The target is an XRE family transcriptional regulator.

Target sequence: MTPFGRSLRELRARRGITLKAMAAELGVSPAYLSALEHGHRGRPNRRFVHRVCQALGIIWDDAEALQRLADLSHPRATVDTAGLSAEATELANRLAEQIHTLPQDTIERMLGELRRHSGDEDMRLPEDSAEDTSAS

Starting nanobody, numbered sequentially along the chain: QVQLQESGGGLVQAGGSLRLSCAASGSLSRFSRAGWYRQAPGKQRELVAAIMRSGNTEYANSVKGRFTISRDNAANTVYLQMNSLKPEDTAVYYCNVRRLRRLFDRTDYWGQGTQVTVSS

The predicted pose of the binder on its target:
Amino acid sequence: MTPFGRSLRELRARRGITLKAMAAELGVSPAYLSALEHGHRGRPNRRFVHRVCQALGIIWDDAEALQRLADLSHPRATVDTAGLSAEATELANRLAEQIHTLPQDTIERMLGELRRHSGDEDMRLPEDSAEDTSAS
Amino acid sequence: QVQLQESGGGLVQAGGSLRLSCAASGSLSRFSRAGWYRQAPGKQRELVAAIMRSGNTEYANSVKGRFTISRDNAANTVYLQMNSLKPEDTAVYYCNVRRLRRLFDRTDYWGQGTQVTVSS
């Protein structure tokens, strides 16, 4: 599953748009769109993300957030640590070795550290429940 | 809570220039969007210019080519350079910043406004 594919599926579902209707609007096959939503396809190109934004009326900083999710949807991310600290090099290599066995809670804690450092927010869609907004 | 302080407004003759500044109390880099809006008497508040976290900018058609938005993240300040001012630009100008916590879940913060008056 990719961040973009998950968000696209949720966006379509919440708006009550069928996969077939969305595929037609985006000018792609239903099979392609299904594969993208389920994470069987890699990062979409910028033109496709633009089409999604146009079709769903997503503009401004929401459109930039969706593009950022697409940019973070490479299933084969590469980390070049040449010229960085020994600790940065070790971190990258341990992550590559261990990521497929890390518990989901551990993955989310690590993501939280990176997001806090960069100032990025969690770009997932909001939860439906007001109770989810009480956690700080 | 984010506090915004506008400055640089005033009275200027048509054809003149002003530079508005908006100092933010928090880190400007945390906001997905910063911008300037204006409101003339009896009219709705309208977007003048916006700058995204990426650096991409948007302008109202009426100000394209005359106004330039920029930001300085180290100074936590957003600027609006206004050139070739016209009497139609007379309005209260409001600074706005937006935090996007999740997709479509945003909070806007507003300044108190600064008056710009362009005399003919």
């Amino acid at each position: 599953m990719t961040p973009f594919g998950r968000s696209l599926r949720e966006l379509r579902a919440r708006r009550g748009i069928t996969l077939k209707a969305m595929a037609a609007e985006l000018g792609v096959s239903p099979a392609y769109l299904s594969a993208l939503e389920h994470g069987h396809r890699g990062r979409p190109n910028r033109r496709f993300v633009h089409r999604v934004c146009q079709a769903l009326g997503i503009i401004w900083d929401d459109a930039e957030a969706l593009q950022r999710l697409a940019d973070l949807s490479h299933p084969r991310a590469t980390v070049d640590t040449a010229g960085l600290s020994a600790e940065a090099t070790e971190l990258a290599n341990r992550l590559a070795e261990q990521i497929h066995t890390l518990p989901q809670d551990t993955i989310e804690r690590m993501l939280g550290e990176l997001r806090r450092h960069s100032g990025d927010e969690d770009m997932r869609l909001p939860e439906d429940s007001a109770e989810d907004t009480s956690a700080s | 809570q984010v506090q915004l302080q506008e400055s640089g407004g005033g009275l200027v003759q048509a054809g003149g220039s002003l530079r508005l500044s908006c100092a933010a109390s928090g880190s400007l880099s945390r906001f997905s969007r910063a911008g300037w809006y204006r409101q003339a008497p009896g009219k709705q508040r309208e977007l003048v210019a916006a700058i995204m976290r990426s650096g991409n900018t948007e302008y109202a058609n009426s100000v394209k080519g005359r106004f330039t938005i920029s930001r300085d993240n180290a100074a936590n300040t957003v600027y609006l350079q206004m050139n070739s001012l016209k009497p139609e630009d007379t309005a209260v100008y409001y600074c706005n910043v937006r935090r996007l916590r999740r997709l479509f879940d945003r909070t806007d913060y507003w300044g108190q406004g600064t008056q710009v008056t362009v005399s003919s």

All structures here are predicted, and every effect is computed from them rather than measured.

The first step mutates the nanobody with E58K and F104K. Its Glu58 rests against the target's Trp60, while Phe104 nestles among target Leu11, Ile58, Asp62 and Leu125. With these mutations, the modelled complex seems more loosely bound, so the starting design remains the running best. The variant has no reliable placement. Putting a charge in a largely greasy patch may be costly, but the two effects can't be separated.

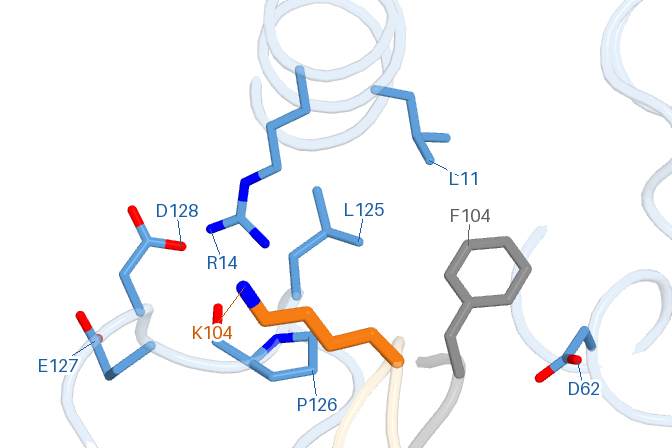
F104K overlaid on the earlier pose, with the old side chain gray, the new one orange, and target residues including Leu11, Asp62 and Leu125 blue. Only one of the repeated predictions is pictured each time, with dashes for its possible hydrogen bonds; the text counts only contacts that most of the models share.

Next come L100I and F104L, both in the binder's CDR3 loop. Leu100 touches target Met123, and Phe104 occupies the patch around target Leu11. The predicted verdict is destabilizing for binding, and neither is kept. The geometry is uncertain, but since both side chains stay hydrophobic, shape may matter.

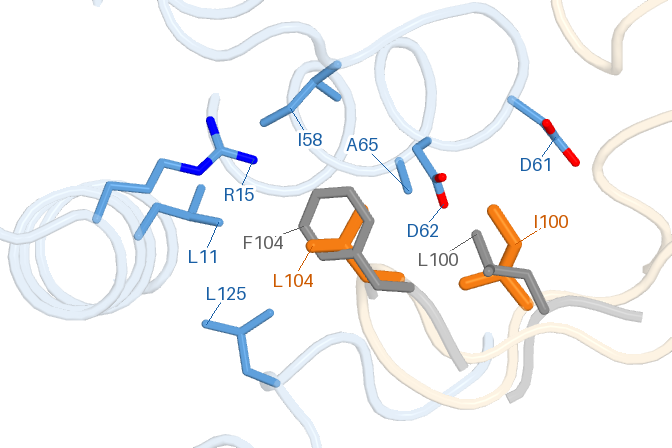
F104L and L100I, with target Leu11, Ile58, Asp62 and Leu125.

The third step pairs E58R with D105F. Binder Glu58 lies against target Trp60, and Asp105 only grazes target Pro126. From what the model says, the pair likely enhances binding, and it becomes the running best. Both new residues keep the old contacts, while binder Arg53 gains a hydrogen bond to the backbone of target Ser118. Shedding two negative charges plausibly suits this acidic target, though neither mutation can claim the credit alone.

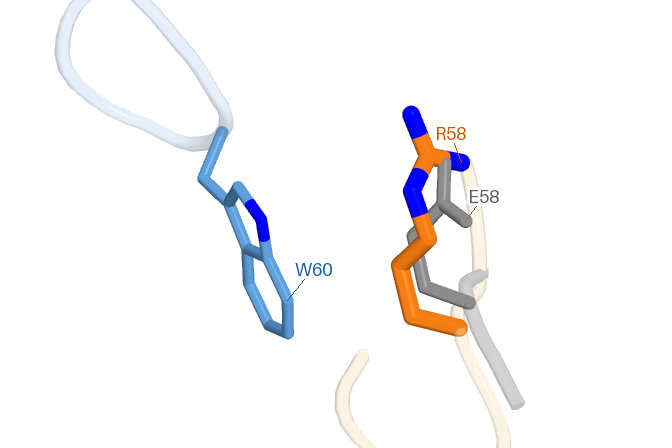
E58R beside the target's Trp60.

L100F and L103F follow. Binder Leu100 sits against target Asp62 and Met123, while Leu103 touches target Ala65 and Leu125 and pairs its backbone with that of Arg124. This variant is predicted to lose a great deal of affinity and is dropped. The model cannot place it with confidence; perhaps one or both rings are too bulky.

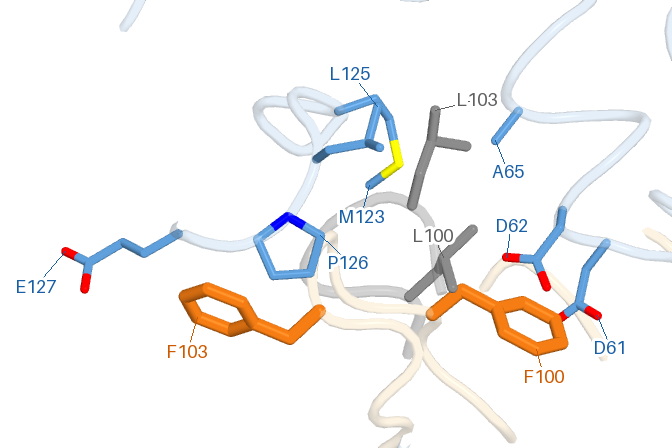
L103F and L100F overlaid on the earlier pose, near target Asp62, Ala65, Met123 and Leu125.

Step five tries L103Y and R106K. Binder Leu103 still lies by target Ala65 and Leu125, and Arg106 forms a salt bridge with target Asp62. With these mutations, the predicted complex seems less tightly bound, and the running best stands. No dependable structure emerges. Lysine preserves the charge, so suspicion falls on another aromatic ring at 103, although that change isn't isolated.

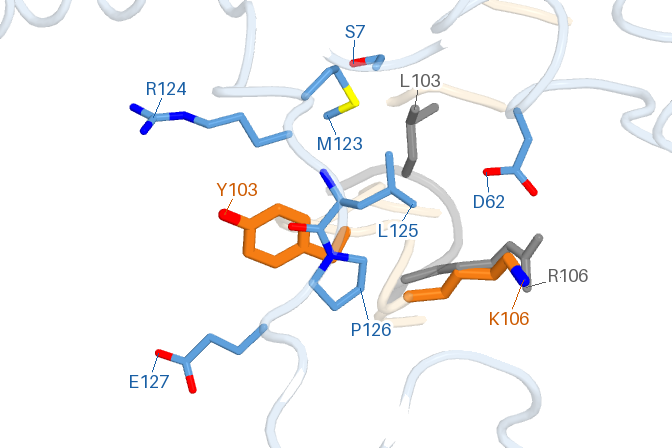
L103Y and R106K superimposed on the earlier pose, with target Asp62, Arg124 and Leu125.

Now come N56A and F105V. Binder Asn56 hydrogen-bonds to target Glu64, and Phe105 brushes target Pro126. The computed verdict is stabilizing, and both join the running best. Ala56 gives up that bond, and binder Arg53 loses its link to target Ser118, but Val105 settles against the proline. A snugger hydrophobic fit may outweigh the lost bonds, or the alanine may help in a way the contacts don't show.

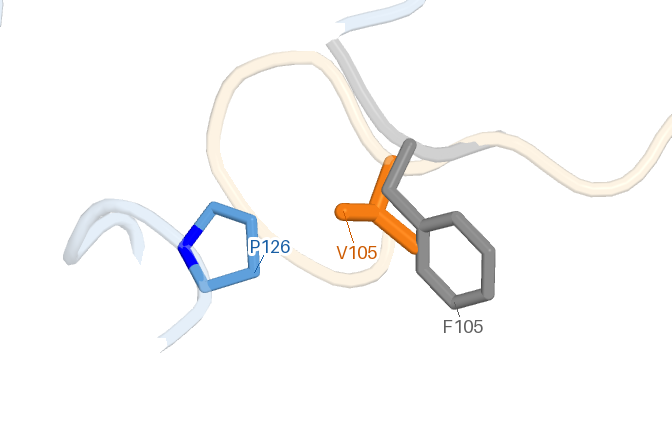
F105V next to the target's Pro126.

Step seven combines R53Y, R101K and R102G. Binder Arg53 bonds to target Asp120 and the Gly119 backbone, while Arg101 skims target Glu121 through Met123. Arg102 forms a salt bridge with target Asp122, touches Pro126 and sits near the like-charged Arg124. According to the model, the trio likely diminishes binding sharply, so it is discarded. There is no trustworthy pose, but removing two salt bridges to an acidic loop is a reasonable explanation.

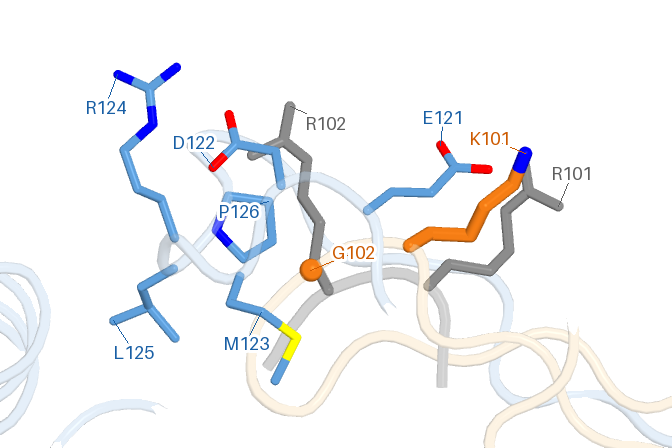
R102G and R101K along the target stretch from Glu121 to Pro126.

R99L and R106E are next. Binder Arg99 pairs with target Glu121, while Arg106 pairs with target Asp62 and Asp132 and bonds to the backbone of the target's tail. The variant is expected to lose much of its affinity and is set aside. Its placement is unresolved, though a glutamate at 106 would probably be repelled by those aspartates.

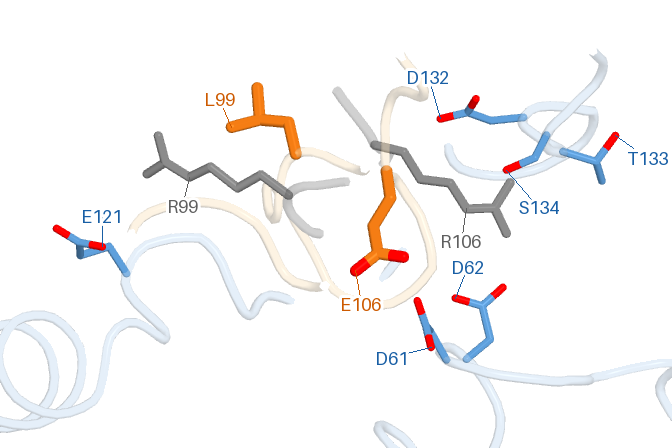
R106E and R99L, with target Asp62, Glu121 and Asp132.

Step nine introduces R99I and L103I. Binder Arg99 has its salt bridge to target Glu121, and Leu103 contacts target Leu125 and the Arg124 backbone. With two isoleucines, the modelled complex seems more loosely bound, leaving the running best unchanged. Ile103 keeps those contacts and adds target Leu66 and Leu69, while Ile99 merely leans on the glutamate. In this arrangement, the extra packing may not repay the lost charge pair.

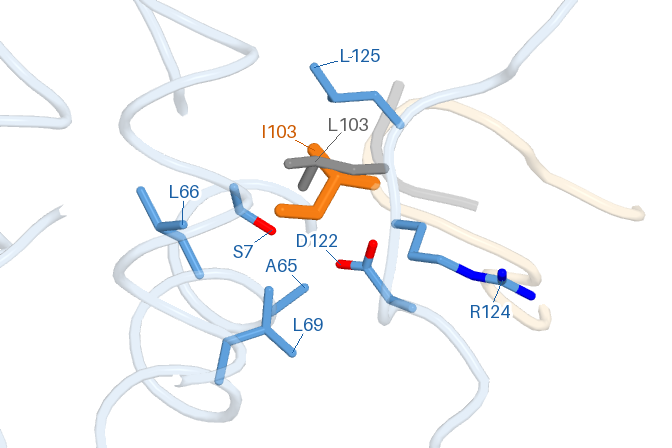
L103I among target Leu66, Leu69, Arg124 and Leu125.

Step ten makes R99I and L103I together with F104N. In the running best, Arg99 pairs with target Glu121, Leu103 touches target Leu125, and Phe104 covers a patch including target Leu11, Ile58 and Asp62. Here the predicted verdict is stabilizing, and all three are carried forward.

Ile103 now fits among target Leu11, Ile58, Ala65, Leu66 and Leu69, with a backbone hydrogen bond to Arg14. The backbone of Asn104 bonds to target Asp62, and Ile99 touches target Asp122. Binder Arg30 and Arg33 gain salt bridges to target Asp122 and Asp61, respectively, while Arg102 trades target Asp122 for Glu10 and Val105 leaves target Pro126. Only F104N distinguishes this variant from the previous one, so it makes the difference in this background, probably by vacating the hydrophobic pocket for Ile103.

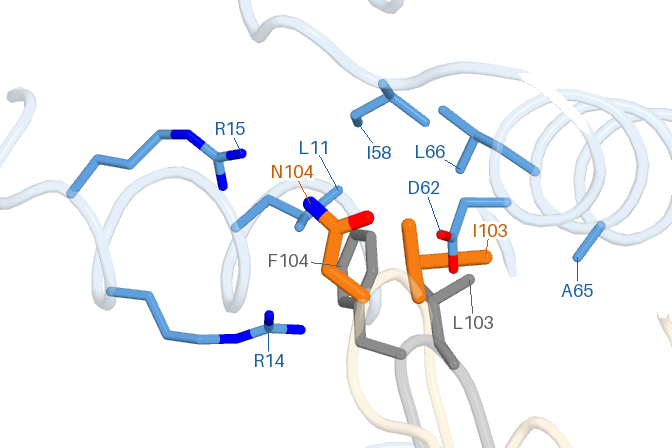
L103I and F104N, with target Leu11, Arg14, Ile58, Asp62 and Leu66.

Then come S32L, R101Y and R102H. Binder Ser32 hydrogen-bonds to target Asp61, Arg101 engages target Asp122 and the Arg124 backbone, and Arg102 meets target Glu10 and Pro126. The model suggests these mutations greatly weaken binding, and none is kept. It offers no convincing pose, but the loss of polar partners for three acidic residues could be responsible.

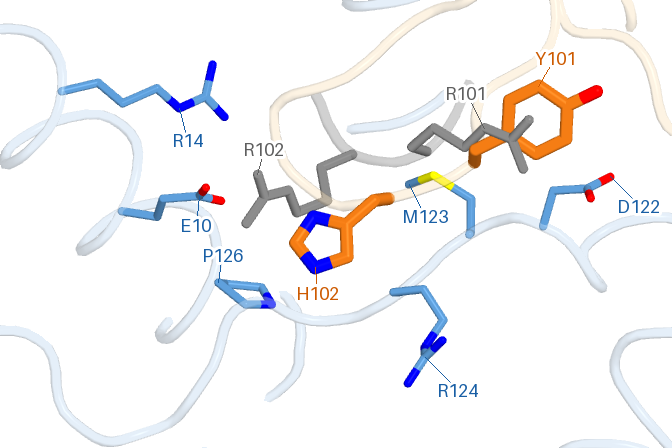
R102H and R101Y overlaid on the earlier pose, near target Glu10, Asp122, Arg124 and Pro126.

Step twelve tests S54Y and R98E. Binder Ser54 holds target Glu64 through both backbone and side chain, and Arg98 forms a salt bridge with target Asp61. The variant is predicted to suffer a large drop in affinity, so the running best stays. Its contacts can't be read reliably. Glutamate may repel the aspartate, and tyrosine may crowd a spot that suits serine.

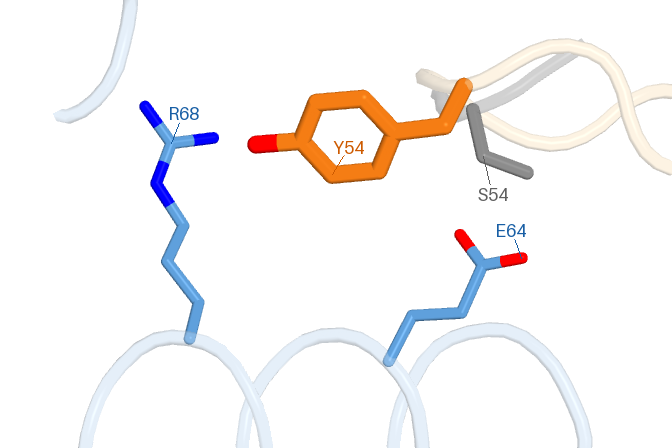
S54Y superimposed on the earlier pose, beside target Glu64 and Arg68.

A50V and R106G follow. Binder Ala50 only just reaches target Trp60, and Arg106 pairs with target Asp62. With both mutations, the computed complex seems more tightly bound, giving a new running best. Val50 presses against the tryptophan, while Gly106 makes no lasting contact. Binder Arg98 picks up target Asp62, although Arg53 and Arg101 lose their salt bridges and Arg102 ends up near the target's like-charged Arg14. Better packing and the handover to Arg98 may together explain the gain.

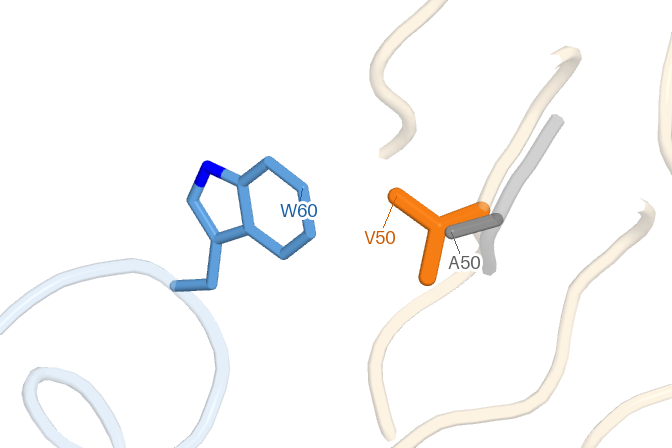
A50V beside the target's Trp60.

Step fourteen brings L100K, R102N and N104A. Binder Leu100 touches target Met123, Arg102 pairs with target Glu10, and the Asn104 backbone bonds to target Asp62. The modelled verdict is strongly destabilizing, and the variant is dropped. Lys100 finds a salt bridge to target Asp62, Asn102 lies along target Arg124 to Pro126, and Ala104 touches target Glu10. However, binder Ile103 loses target Arg14 and Ile58, suggesting that the new contacts come at the price of partly unseating the loop.

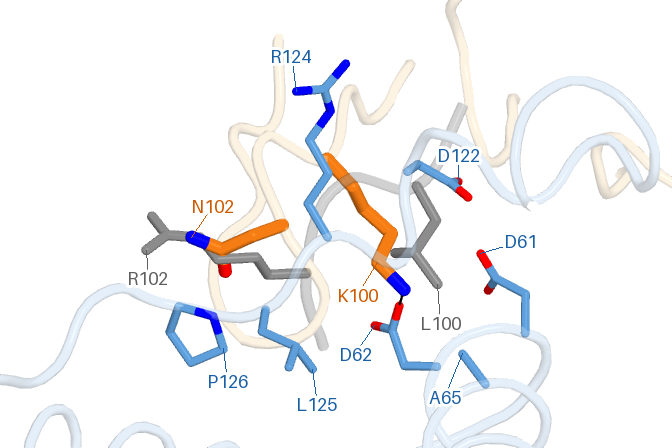
R102N and L100K, with target Asp62, Arg124, Leu125 and Pro126.

Step fifteen makes R30N and I99L. Both binder residues meet target Asp122, Arg30 through a salt bridge and Ile99 through packing. Going by the model, the pair likely reduces binding substantially, and it is not adopted. No clear pose is available to explain this, though losing the charge pair may contribute.

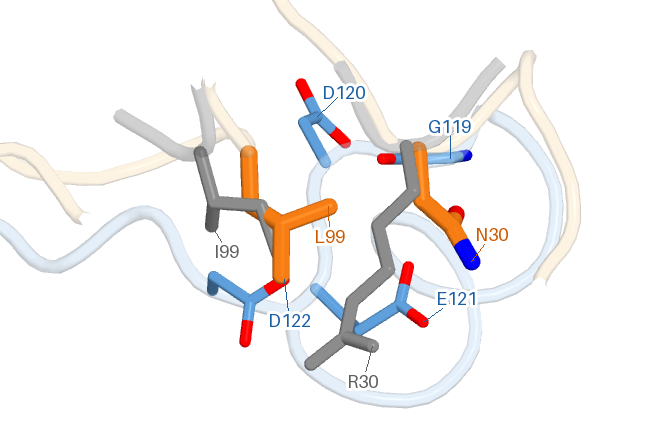
R30N and I99L overlaid on the earlier pose, by target Gly119 through Asp122.

The best design overall comes from step thirteen and carries A50V, N56A, E58R, R99I, L103I, F104N, D105V and R106G. Its interface is confidently modelled, and it is predicted to bind far better than the starting nanobody.

Final sequence: QVQLQESGGGLVQAGGSLRLSCAASGSLSRFSRAGWYRQAPGKQRELVAVIMRSGATRYANSVKGRFTISRDNAANTVYLQMNSLKPEDTAVYYCNVRILRRINVGTDYWGQGTQVTVSS

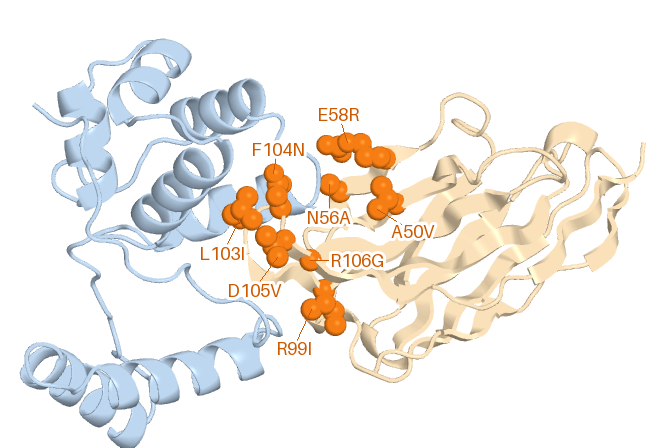
The final complex, with the target pale blue, the binder pale orange, and side chains that differ from the start as orange spheres.

The predictions favor a binder with two hydrophobic anchors. One surrounds target Trp60 with binder Arg33, Leu47, Val50, Met52 and Arg58. The other places binder Ile103 in the pocket formed by target Leu11, Ile58, Ala65, Leu66 and Leu69, helped by a smaller, polar Asn104 next door. Nearby, binder Leu100 rests on target Met123, and the backbone at 101 pairs with target Arg124.

Around these anchors, the model prefers partners for the target's acids: arginines at binder positions 30, 33, 98 and 102, and small hydrogen-bonding serines at 32 and 54. Some salt bridges are dispensable, since the arginines at 99 and 106 can go when other mutations accompany them. The changes to be wary of, each seen only in combination, are aromatic rings at 103, bulky replacements for those serines, glutamate at 98 or 106, and the loss of Arg30, Leu100 or Arg102.